Designing a minibinder for a NUDIX hydrolase

The binder covers a stretch of an Actinoplanes NUDIX hydrolase that includes an exposed beta strand and neighbouring loops, where charged side chains lie among hydrophobic ones.

Target sequence: MVSRRAGRVLLVDLAGRALLLHGGDPARPGMHWWFTPGGGLEAGESPTQAAARELFEETGLRVDPAELSASIRHEQAEFSYNGRAYVQTQDFFLFRVADWQVDTAGMDAEEQLTITEHRWWSAAEIEASDELIYPADLAALLRSQEP

Starting binder, 85 residues: DELIELLERILRVAKTPEHREVVREMIREARRARAEEVRPSKANPNRAVYRQESKDITLQAAIDKDGRGLVLISFGDRSILFQLE

A model of the two together, with the target as the first chain:
């Protein structure tokens, strides 16, 4: 069991849609899901620093950690990835953008292999989808952030 | 029905008492609500996709024809990803 911390970004455009990435666990080929940008803390990082760094690596969007919201969701996630079990304490931060064209050039080698696509999703699209979307209540979280 | 059968399979593989209690609560809610949504996957016709939502619990599961798959549960401030073999 690996215990770690992570930071994630609910990146929302002017239409109220969230940016999600599509990928999977290399230990379980064929099983994929959608998830928010983000990832584990590196040594010395705060959760907002990790969230901002991962956002840039995964989307090309550079945000000062101080511009991220207060945590809009704090959770403990339990999952398996690449043959290891994790208990991950993480925070989600809101950032609003007018338009952003995702640039995946900053993804690391593992991400380039495992993250296959990105898409902007409305809450209604999430609710209607037959795909796995993490967290399971993401549509409710997104609706709670409507102005 | 198919959702309750799935939840009972998840209960058998849940590794901790806490995970078992979450799944038992889902079973109780599914029996009360008569399972509000179960549908085949349009993206992969060989997988069944299940969704259940109650006040504090949301479940999504994608299960293939041989019974393998992933179950994603959000419960309060917890998220749990179960793997079915």
């Amino acid at each position: 069991m690996v215990s770690r911390r992570a930071g994630r970004v609910l990146l929302v455009d002017l239409a109220g849609r969230a940016l999600l990435l599509h990928g999977g666990d290399p230990a379980r080929p064929g099983m994929h899901w959608w998830f928010t940008p983000g990832g584990g803390l590196e040594a010395g990082e705060s959760p907002t620093q990790a969230a901002a760094r991962e956002l840039f690596e995964e989307t090309g969007l550079r945000v000062d950690p101080a511009e991220l919201s207060a945590s809009i969701r704090h959770e403990q996630a339990e999952f398996s990835y690449n043959g290891r079990a994790y208990v991950q304490t993480q925070d989600f931060f809101l950032f609003r953008v007018a338009d952003w064209q995702v640039d995946t050039a900053g993804m690391d080698a593992e991400e380039q292999l495992t993250i296959t696509e990105h898409r902007w999703w409305s809450a209604a699209e999430i609710e209607a989808s037959d795909e796995l979307i993490y967290p399971a209540d993401l549509a409710a979280l997104l609706r709670s952030q409507e102005p | 029905d198919e959702l309750i059968e799935l939840l009972e399979r998840i209960l058998r593989v849940a590794k901790t008492p806490e995970h078992r209690e979450v799944v038992r609560e889902m079973i109780r809610e599914a029996r009360r609500a008569r399972a509000e949504e179960v549908r085949p996957s349009k993206a992969n016709p060989n997988r069944a996709v299940y969704r259940q939502e109650s006040k504090d619990i949301t479940l999504q599961a994608a299960i293939d024809k041989d019974g393998r798959g992933l179950v994603l549960i959000s419960f309060g401030d917890r998220s749990i990803l179960f793997q079915l073999e």

All structures and effects on binding here are computed predictions, not measurements. Target residues are labelled as such, and all others belong to the binder. Each trial alters the parent, meaning the best design so far.

Trial 1. Arg39, in strand 1, grazes target Ala128, Ser129 and Asp130, and Ile80, in strand 5, grazes target Glu78. Does leucine in place of Arg39, with arginine in place of Ile80, undermine what the parent does well?

Result: Yes, it is predicted to. Leu39 makes no lasting contact, and although Arg80 rests against target Glu78, Arg78 loses its hydrogen bond to target Gln76. Either replacement could be responsible.

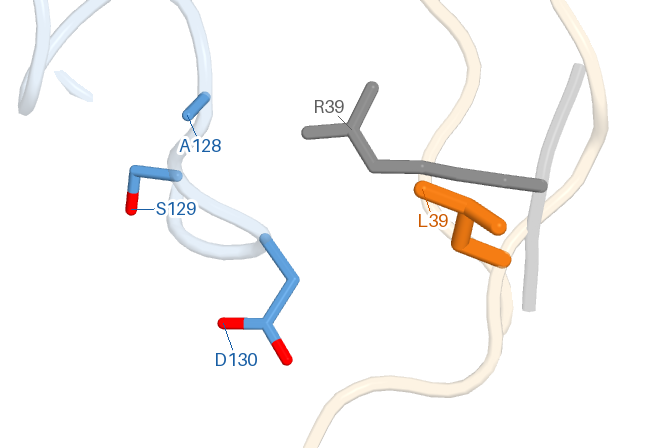
Leucine in place of Arg39 near target Ala128, Ser129 and Asp130, with the old side chain gray, the new one orange and target residues blue. These views use one predicted model apiece and draw its polar contacts as dashes; the text counts only contacts that most of the models share.

Trial 2. Leu72, in strand 4, lies against target Tyr134. Ser79, in strand 5, hydrogen-bonds to target Glu75 and pairs backbones with target Gln76 and Glu78. Do phenylalanine in place of Leu72 and proline in place of Ser79 make a better binder?

Result: No, a worse one is predicted, with no reliable bound arrangement. Proline lacks a backbone amide hydrogen, so it probably disrupts the strand pairing, though phenylalanine's bulk may also matter.

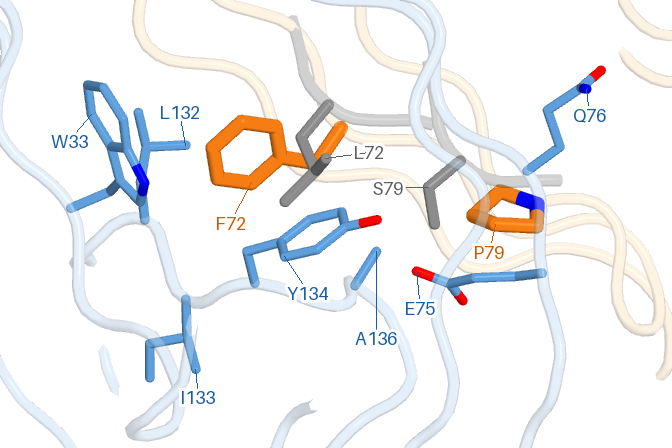
Phenylalanine in place of Leu72 and proline in place of Ser79, near target Glu75, Gln76 and Tyr134.

Trial 3. Arg39 and Ile80 only brush the target, around its Asp130 and Glu78 respectively. Should I expect glutamine in place of each to boost binding?

Result: No, expect a decline. Gln39 has no stable partner. Gln80 settles against target Glu78 while His19 loses its hold there and Arg78 loses its bond to target Gln76, so the new contact may displace existing ones.

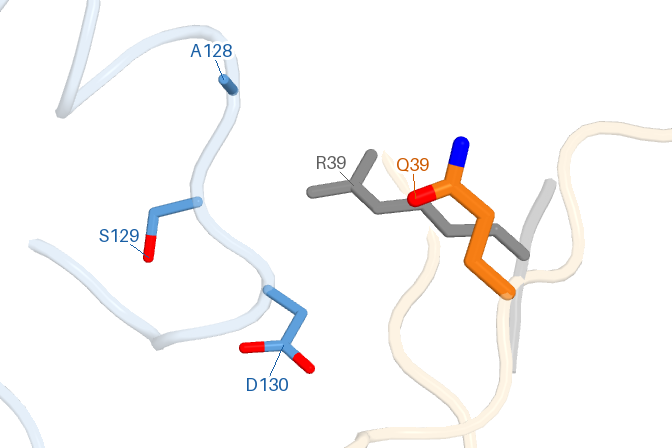
Glutamine in place of Arg39, near target Ala128, Ser129 and Asp130.

Trial 4. Arg78, beside the strand-pairing Ser79, hydrogen-bonds to target Gln76 and forms a salt bridge with target Glu78. Can you tell me whether tryptophan in place of Arg78 and asparagine in place of Ser79 damage the interface?

Result: Yes, predicted binding suffers. Trp78 touches the same partners without those bonds, while Asn79 retains the pairing. The lost charge or a tighter fit at position 79 could be the cause.

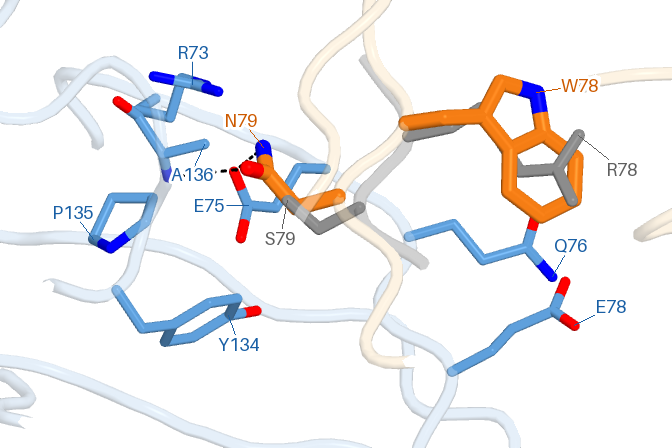
Tryptophan in place of Arg78 and asparagine in place of Ser79, near target Glu75, Gln76 and Glu78.

Trial 5. Ala43, in a loop, skims target Asp130, and Gln83, in strand 5, leans on target Arg28. Is the variant with arginine in place of Ala43 and phenylalanine in place of Gln83 a poorer binder?

Result: No, it is predicted to bind better, and becomes the parent. Arg43 meets target His22 and forms salt bridges with target Glu117 and Glu131, while Phe83 covers target Arg28 and Met31. Arg39 also gains a bond to the backbone of target Glu127. Both charge pairing and hydrophobic burial plausibly help.

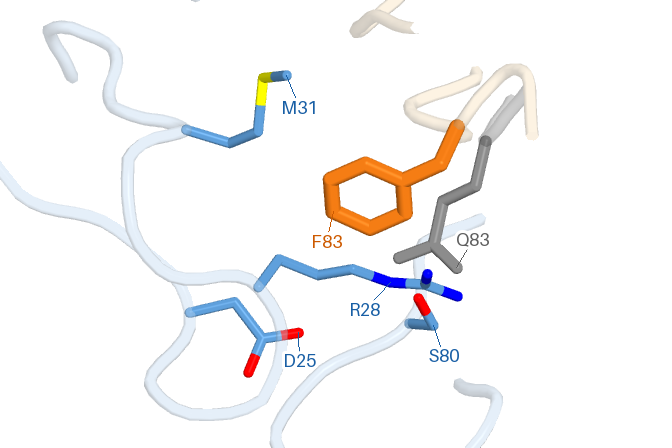
Phenylalanine in place of Gln83, near target Arg28 and Met31.

Trial 6. Arg43 pairs with target Glu117 and Glu131, and the terminal Glu85 with target Arg28. Do asparagine in place of Arg43 and tyrosine in place of Glu85 undermine the parent's strengths?

Result: Yes, severely, in the prediction. Asn43 scarcely reaches the target and Tyr85 finds no regular partner. Losing salt bridges at both sites is the likely cost.

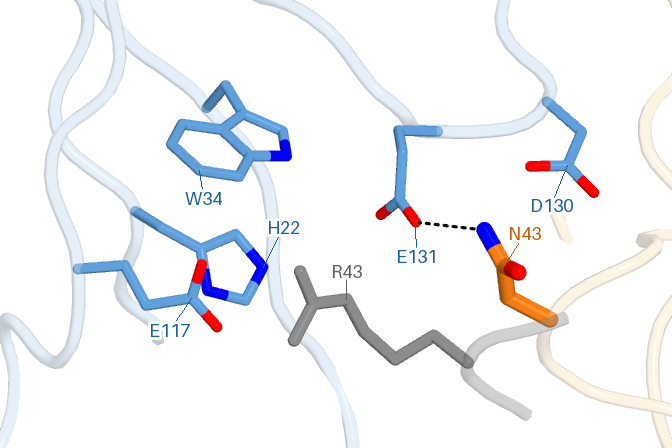
Asparagine in place of Arg43, near target His22, Glu117 and Glu131.

Trial 7. Val49, in strand 2, sits against target Asp130, and Leu70, in strand 4, against target Trp33 and Leu132. Do arginine in place of Val49 and phenylalanine in place of Leu70 improve the binder?

Result: No, it is predicted to be far worse. Arg49 touches target Asp130 without forming a salt bridge, Phe70 trades target Trp33 for target Met31, and Arg39 loses its bonds to the target backbone. The larger side chains may crowd the interface.

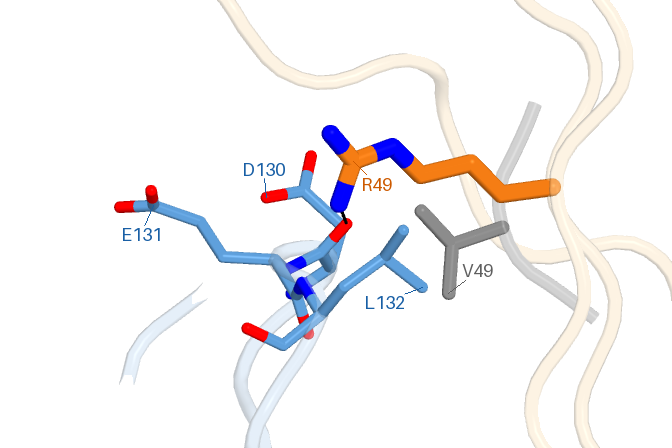
Arginine in place of Val49, near target Asp130, Glu131 and Leu132.

Trial 8. Arg78 bonds to target Gln76 and Glu78, and Phe83 covers target Arg28 and Met31. Should I expect asparagine in place of Arg78 and tryptophan in place of Phe83 to boost binding?

Result: Yes, a boost is predicted, and both are carried forward. Trp83 additionally reaches target Trp33, and Ala62 and Leu70 close onto target Met31. Asn78 makes only glancing contact, so fuller hydrophobic packing seems to outweigh the lost salt bridge.

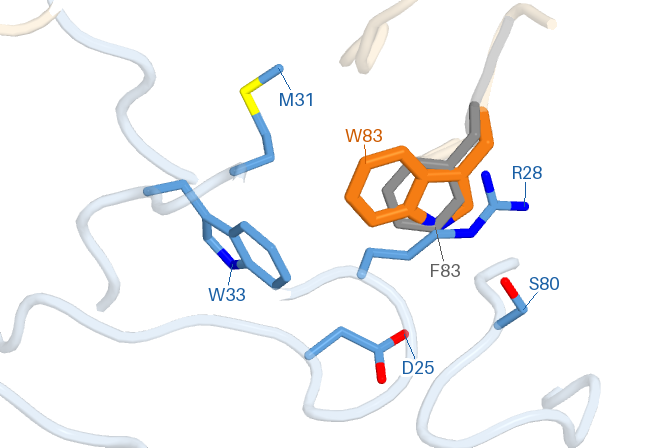
Tryptophan in place of Phe83, near target Arg28, Met31 and Trp33.

Trial 9. Leu72 nestles against target Leu132 and Tyr134, while Ser79 bonds to target Glu75 and pairs with that strand. Can you tell me whether valine in place of Leu72 and isoleucine in place of Ser79 damage the interface?

Result: Yes, modelled binding suffers greatly, and the binder cannot be placed reliably. Valine may be too short, or isoleucine too bulky and nonpolar for serine's site.

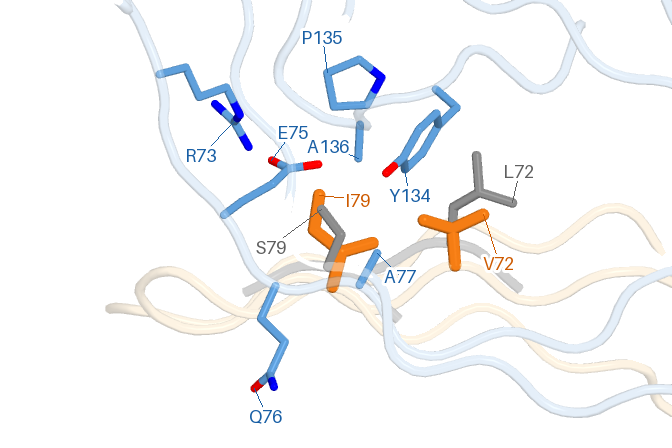
Valine in place of Leu72 and isoleucine in place of Ser79, near target Glu75, Ala77 and Tyr134.

Trial 10. Asn78 brushes target Glu75 and Gln76, and Glu85 forms a salt bridge with target Arg28. Is the variant with alanine in place of Asn78 and threonine in place of Glu85 a poorer binder?

Result: Yes, it is predicted to be poorer. Ala78 remains peripheral and Thr85 only grazes target Arg28. The missing salt bridge probably matters more than the contacts His19 regains with target Glu78.

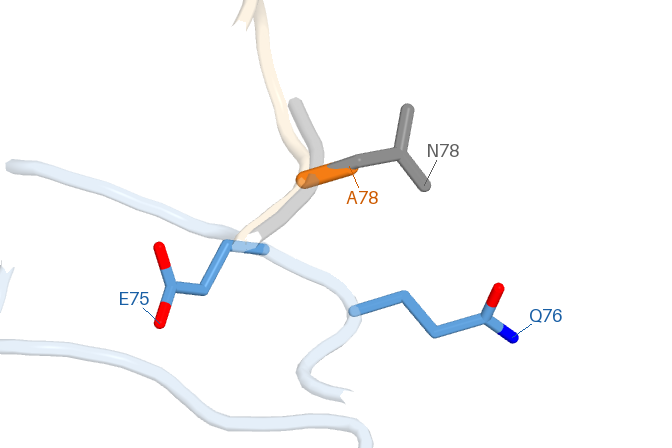
Alanine in place of Asn78, near target Glu75 and Gln76.

Trial 11. Arg39 hydrogen-bonds to the backbone of target Glu127 and Ser129, and Gln60, in strand 3, to that of target Ile133 and Ala136. Do histidine in place of Arg39 and glutamate in place of Gln60 undermine the parent?

Result: Yes, predicted binding falls sharply. His39 makes neither of arginine's bonds, and Glu60 keeps only the one to target Ile133. Histidine probably lacks the reach, while charged glutamate cannot donate a hydrogen bond and faces an acidic region.

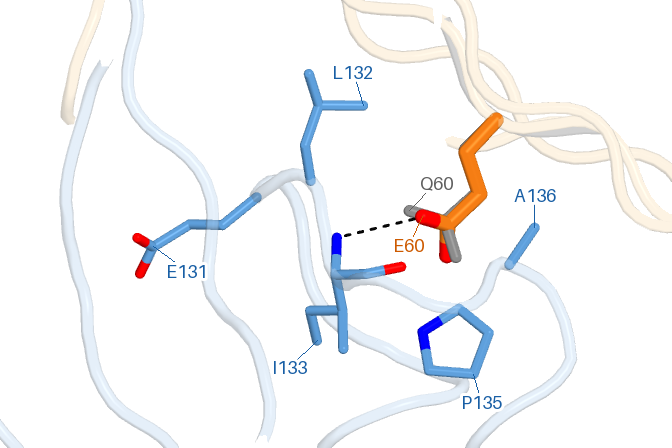
Glutamate in place of Gln60, near target Ile133 and Ala136.

Trial 12. Pro40, ending strand 1, and Ser41, in the following loop, lightly touch target Asp130. Do lysine in place of Pro40 and tyrosine in place of Ser41 make a better binder?

Result: No, a worse one is expected. Lys40 holds no contact, while Tyr41 engages target Glu127 through Ser129 and Arg39 loses its bonds there. Tyrosine may compete with arginine, and removing proline may loosen the loop.

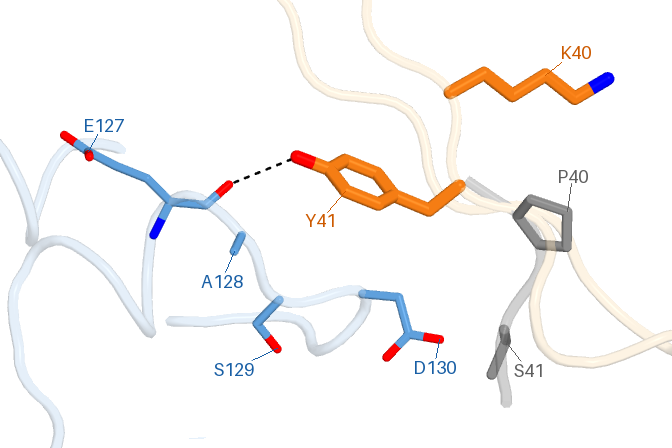
Lysine in place of Pro40 and tyrosine in place of Ser41, near target Glu127 through Asp130, with the old binder overlaid on the new pose.

Trial 13. His19, in helix 2, just reaches target Glu78, and Thr58, in strand 3, rests on target Ala136 and Asp137. Should I expect phenylalanine in place of His19 and valine in place of Thr58 to boost binding?

Result: Yes, a boost is predicted, and this becomes the parent. Val58 keeps threonine's partners, Phe19 has no persistent target contact, and Leu81 gains contact with target Trp33. These contacts do not clearly explain the gain.

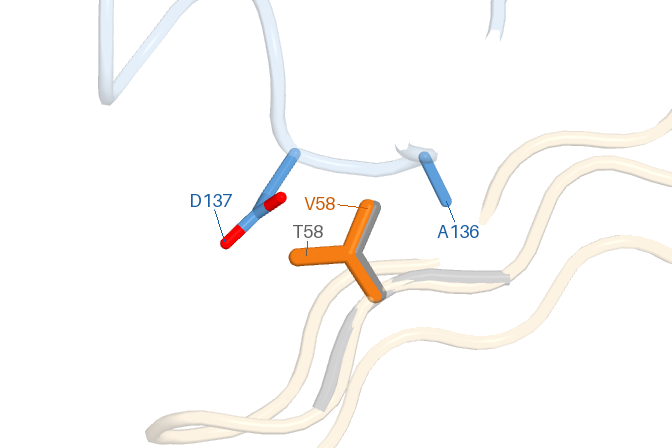
Valine in place of Thr58, near target Ala136 and Asp137.

Trial 14. In strand 2, Val49 touches target Asp130, and Arg51 bonds to the backbone of target Ser129 and Glu131. Can you tell me whether methionine in place of Val49 and glutamine in place of Arg51 damage the interface?

Result: Yes, computed binding suffers. Met49 spreads onto target Glu131 and Leu132, but Gln51 loses the backbone bonds and Arg39 also gives up bonds. Extra packing apparently cannot replace them.

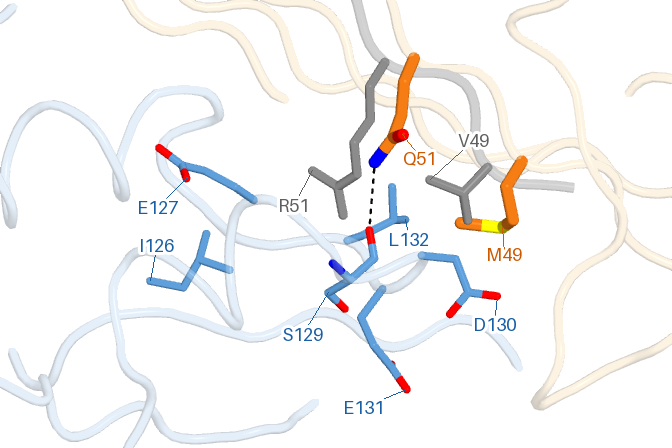
Methionine in place of Val49 and glutamine in place of Arg51, near target Ser129 through Leu132.

Trial 15. Leu72 contacts target Leu132 and Tyr134, whereas Phe82, in strand 5, has no consistent target partner. Is the variant with asparagine in place of Leu72 and tyrosine in place of Phe82 a poorer binder?

Result: Yes, far poorer by prediction. Asn72 shifts to target Ala136 and the backbone of target Ile133, Tyr82 stays unengaged, and the bonds of Arg39 and Arg51 are disturbed. A polar group probably suits leucine's hydrophobic site badly.

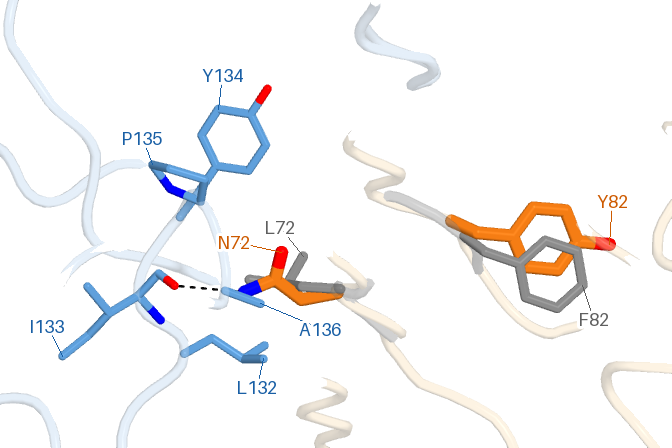
Asparagine in place of Leu72 and tyrosine in place of Phe82, near target Leu132, Ile133 and Tyr134.

Trial 16. In separate loops, Ala14 makes no lasting target contact and Asp77 pairs backbones with target Gln76. Do valine in place of Ala14 and glycine in place of Asp77 undermine the parent?

Result: Yes, the predicted loss is large. Gly77 loses the pairing, Val14 and its neighbours approach target Glu78, and Arg39 and Arg51 lose bonds. Glycine's flexibility or valine's bulk may shift the binder.

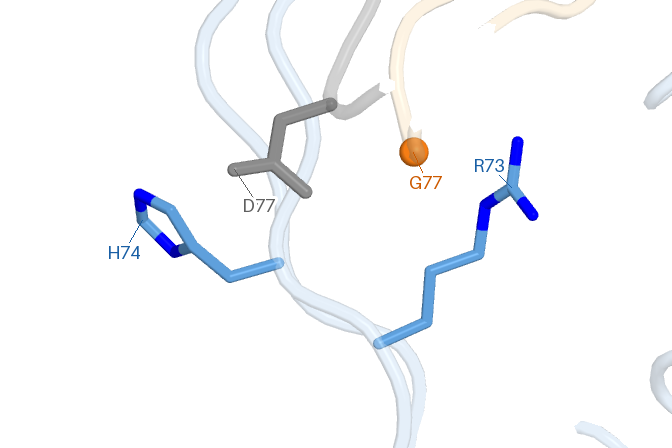
Glycine in place of Asp77, near target Arg73 and His74.

Trial 17. Neither Ala14 nor Glu36, both in loops, steadily touches the target. Do valine in place of Ala14 and glutamine in place of Glu36 make a better binder?

Result: No, a much worse one is predicted. Gln36 stays unengaged, Val14 grazes target Glu78, and Thr16 and Phe19 engage that residue while Arg39 loses bonds. Both trials with Val14 show a similar shift, which suggests, without isolating it, that valine changes how the binder sits.

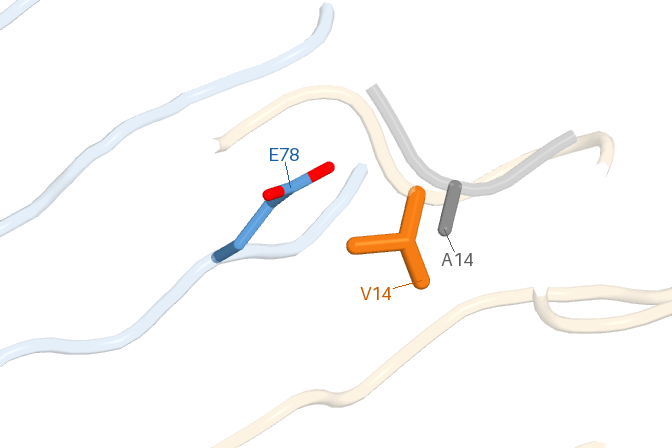
Valine in place of Ala14, near target Glu78, with the old binder overlaid on the new pose.

The best design overall comes from trial 13 and carries Phe19, Arg43, Val58, Asn78 and Trp83. It is predicted to bind far better than the start, with a confidently modelled interface.

Final sequence: DELIELLERILRVAKTPEFREVVREMIREARRARAEEVRPSKRNPNRAVYRQESKDIVLQAAIDKDGRGLVLISFGDNSILFWLE

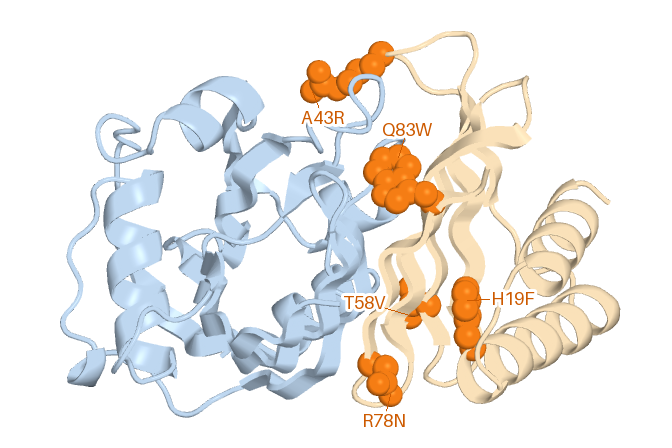
The whole final complex, with the target pale blue, the binder pale orange and side chains that differ from the start as orange spheres.

What does this target want from a binder? Since replacements come in pairs, individual preferences are inferences. The predictions favor long, positive hydrogen-bond donors around the target's acidic loop: Arg39 and Arg51 for the backbone between target Glu127 and Glu131, and Arg43 for target Glu117 and Glu131. They also favor a neutral amide at position 60 and an acid at 85, opposite target Arg28.

For packing, they favor a large aromatic at 83 against target Arg28, Met31 and Trp33, leucines at 70 and 72 around target Leu132, and compact valines at 49 and 58. Asp77, a small Ser79 and Leu81 maintain the backbone pairing with target Gln76 and Glu78. The predictions argue against disturbing that pairing, adding bulk at 14, 41, 49 or 70, or gaining contacts at the expense of the arginines' bonds to the target backbone.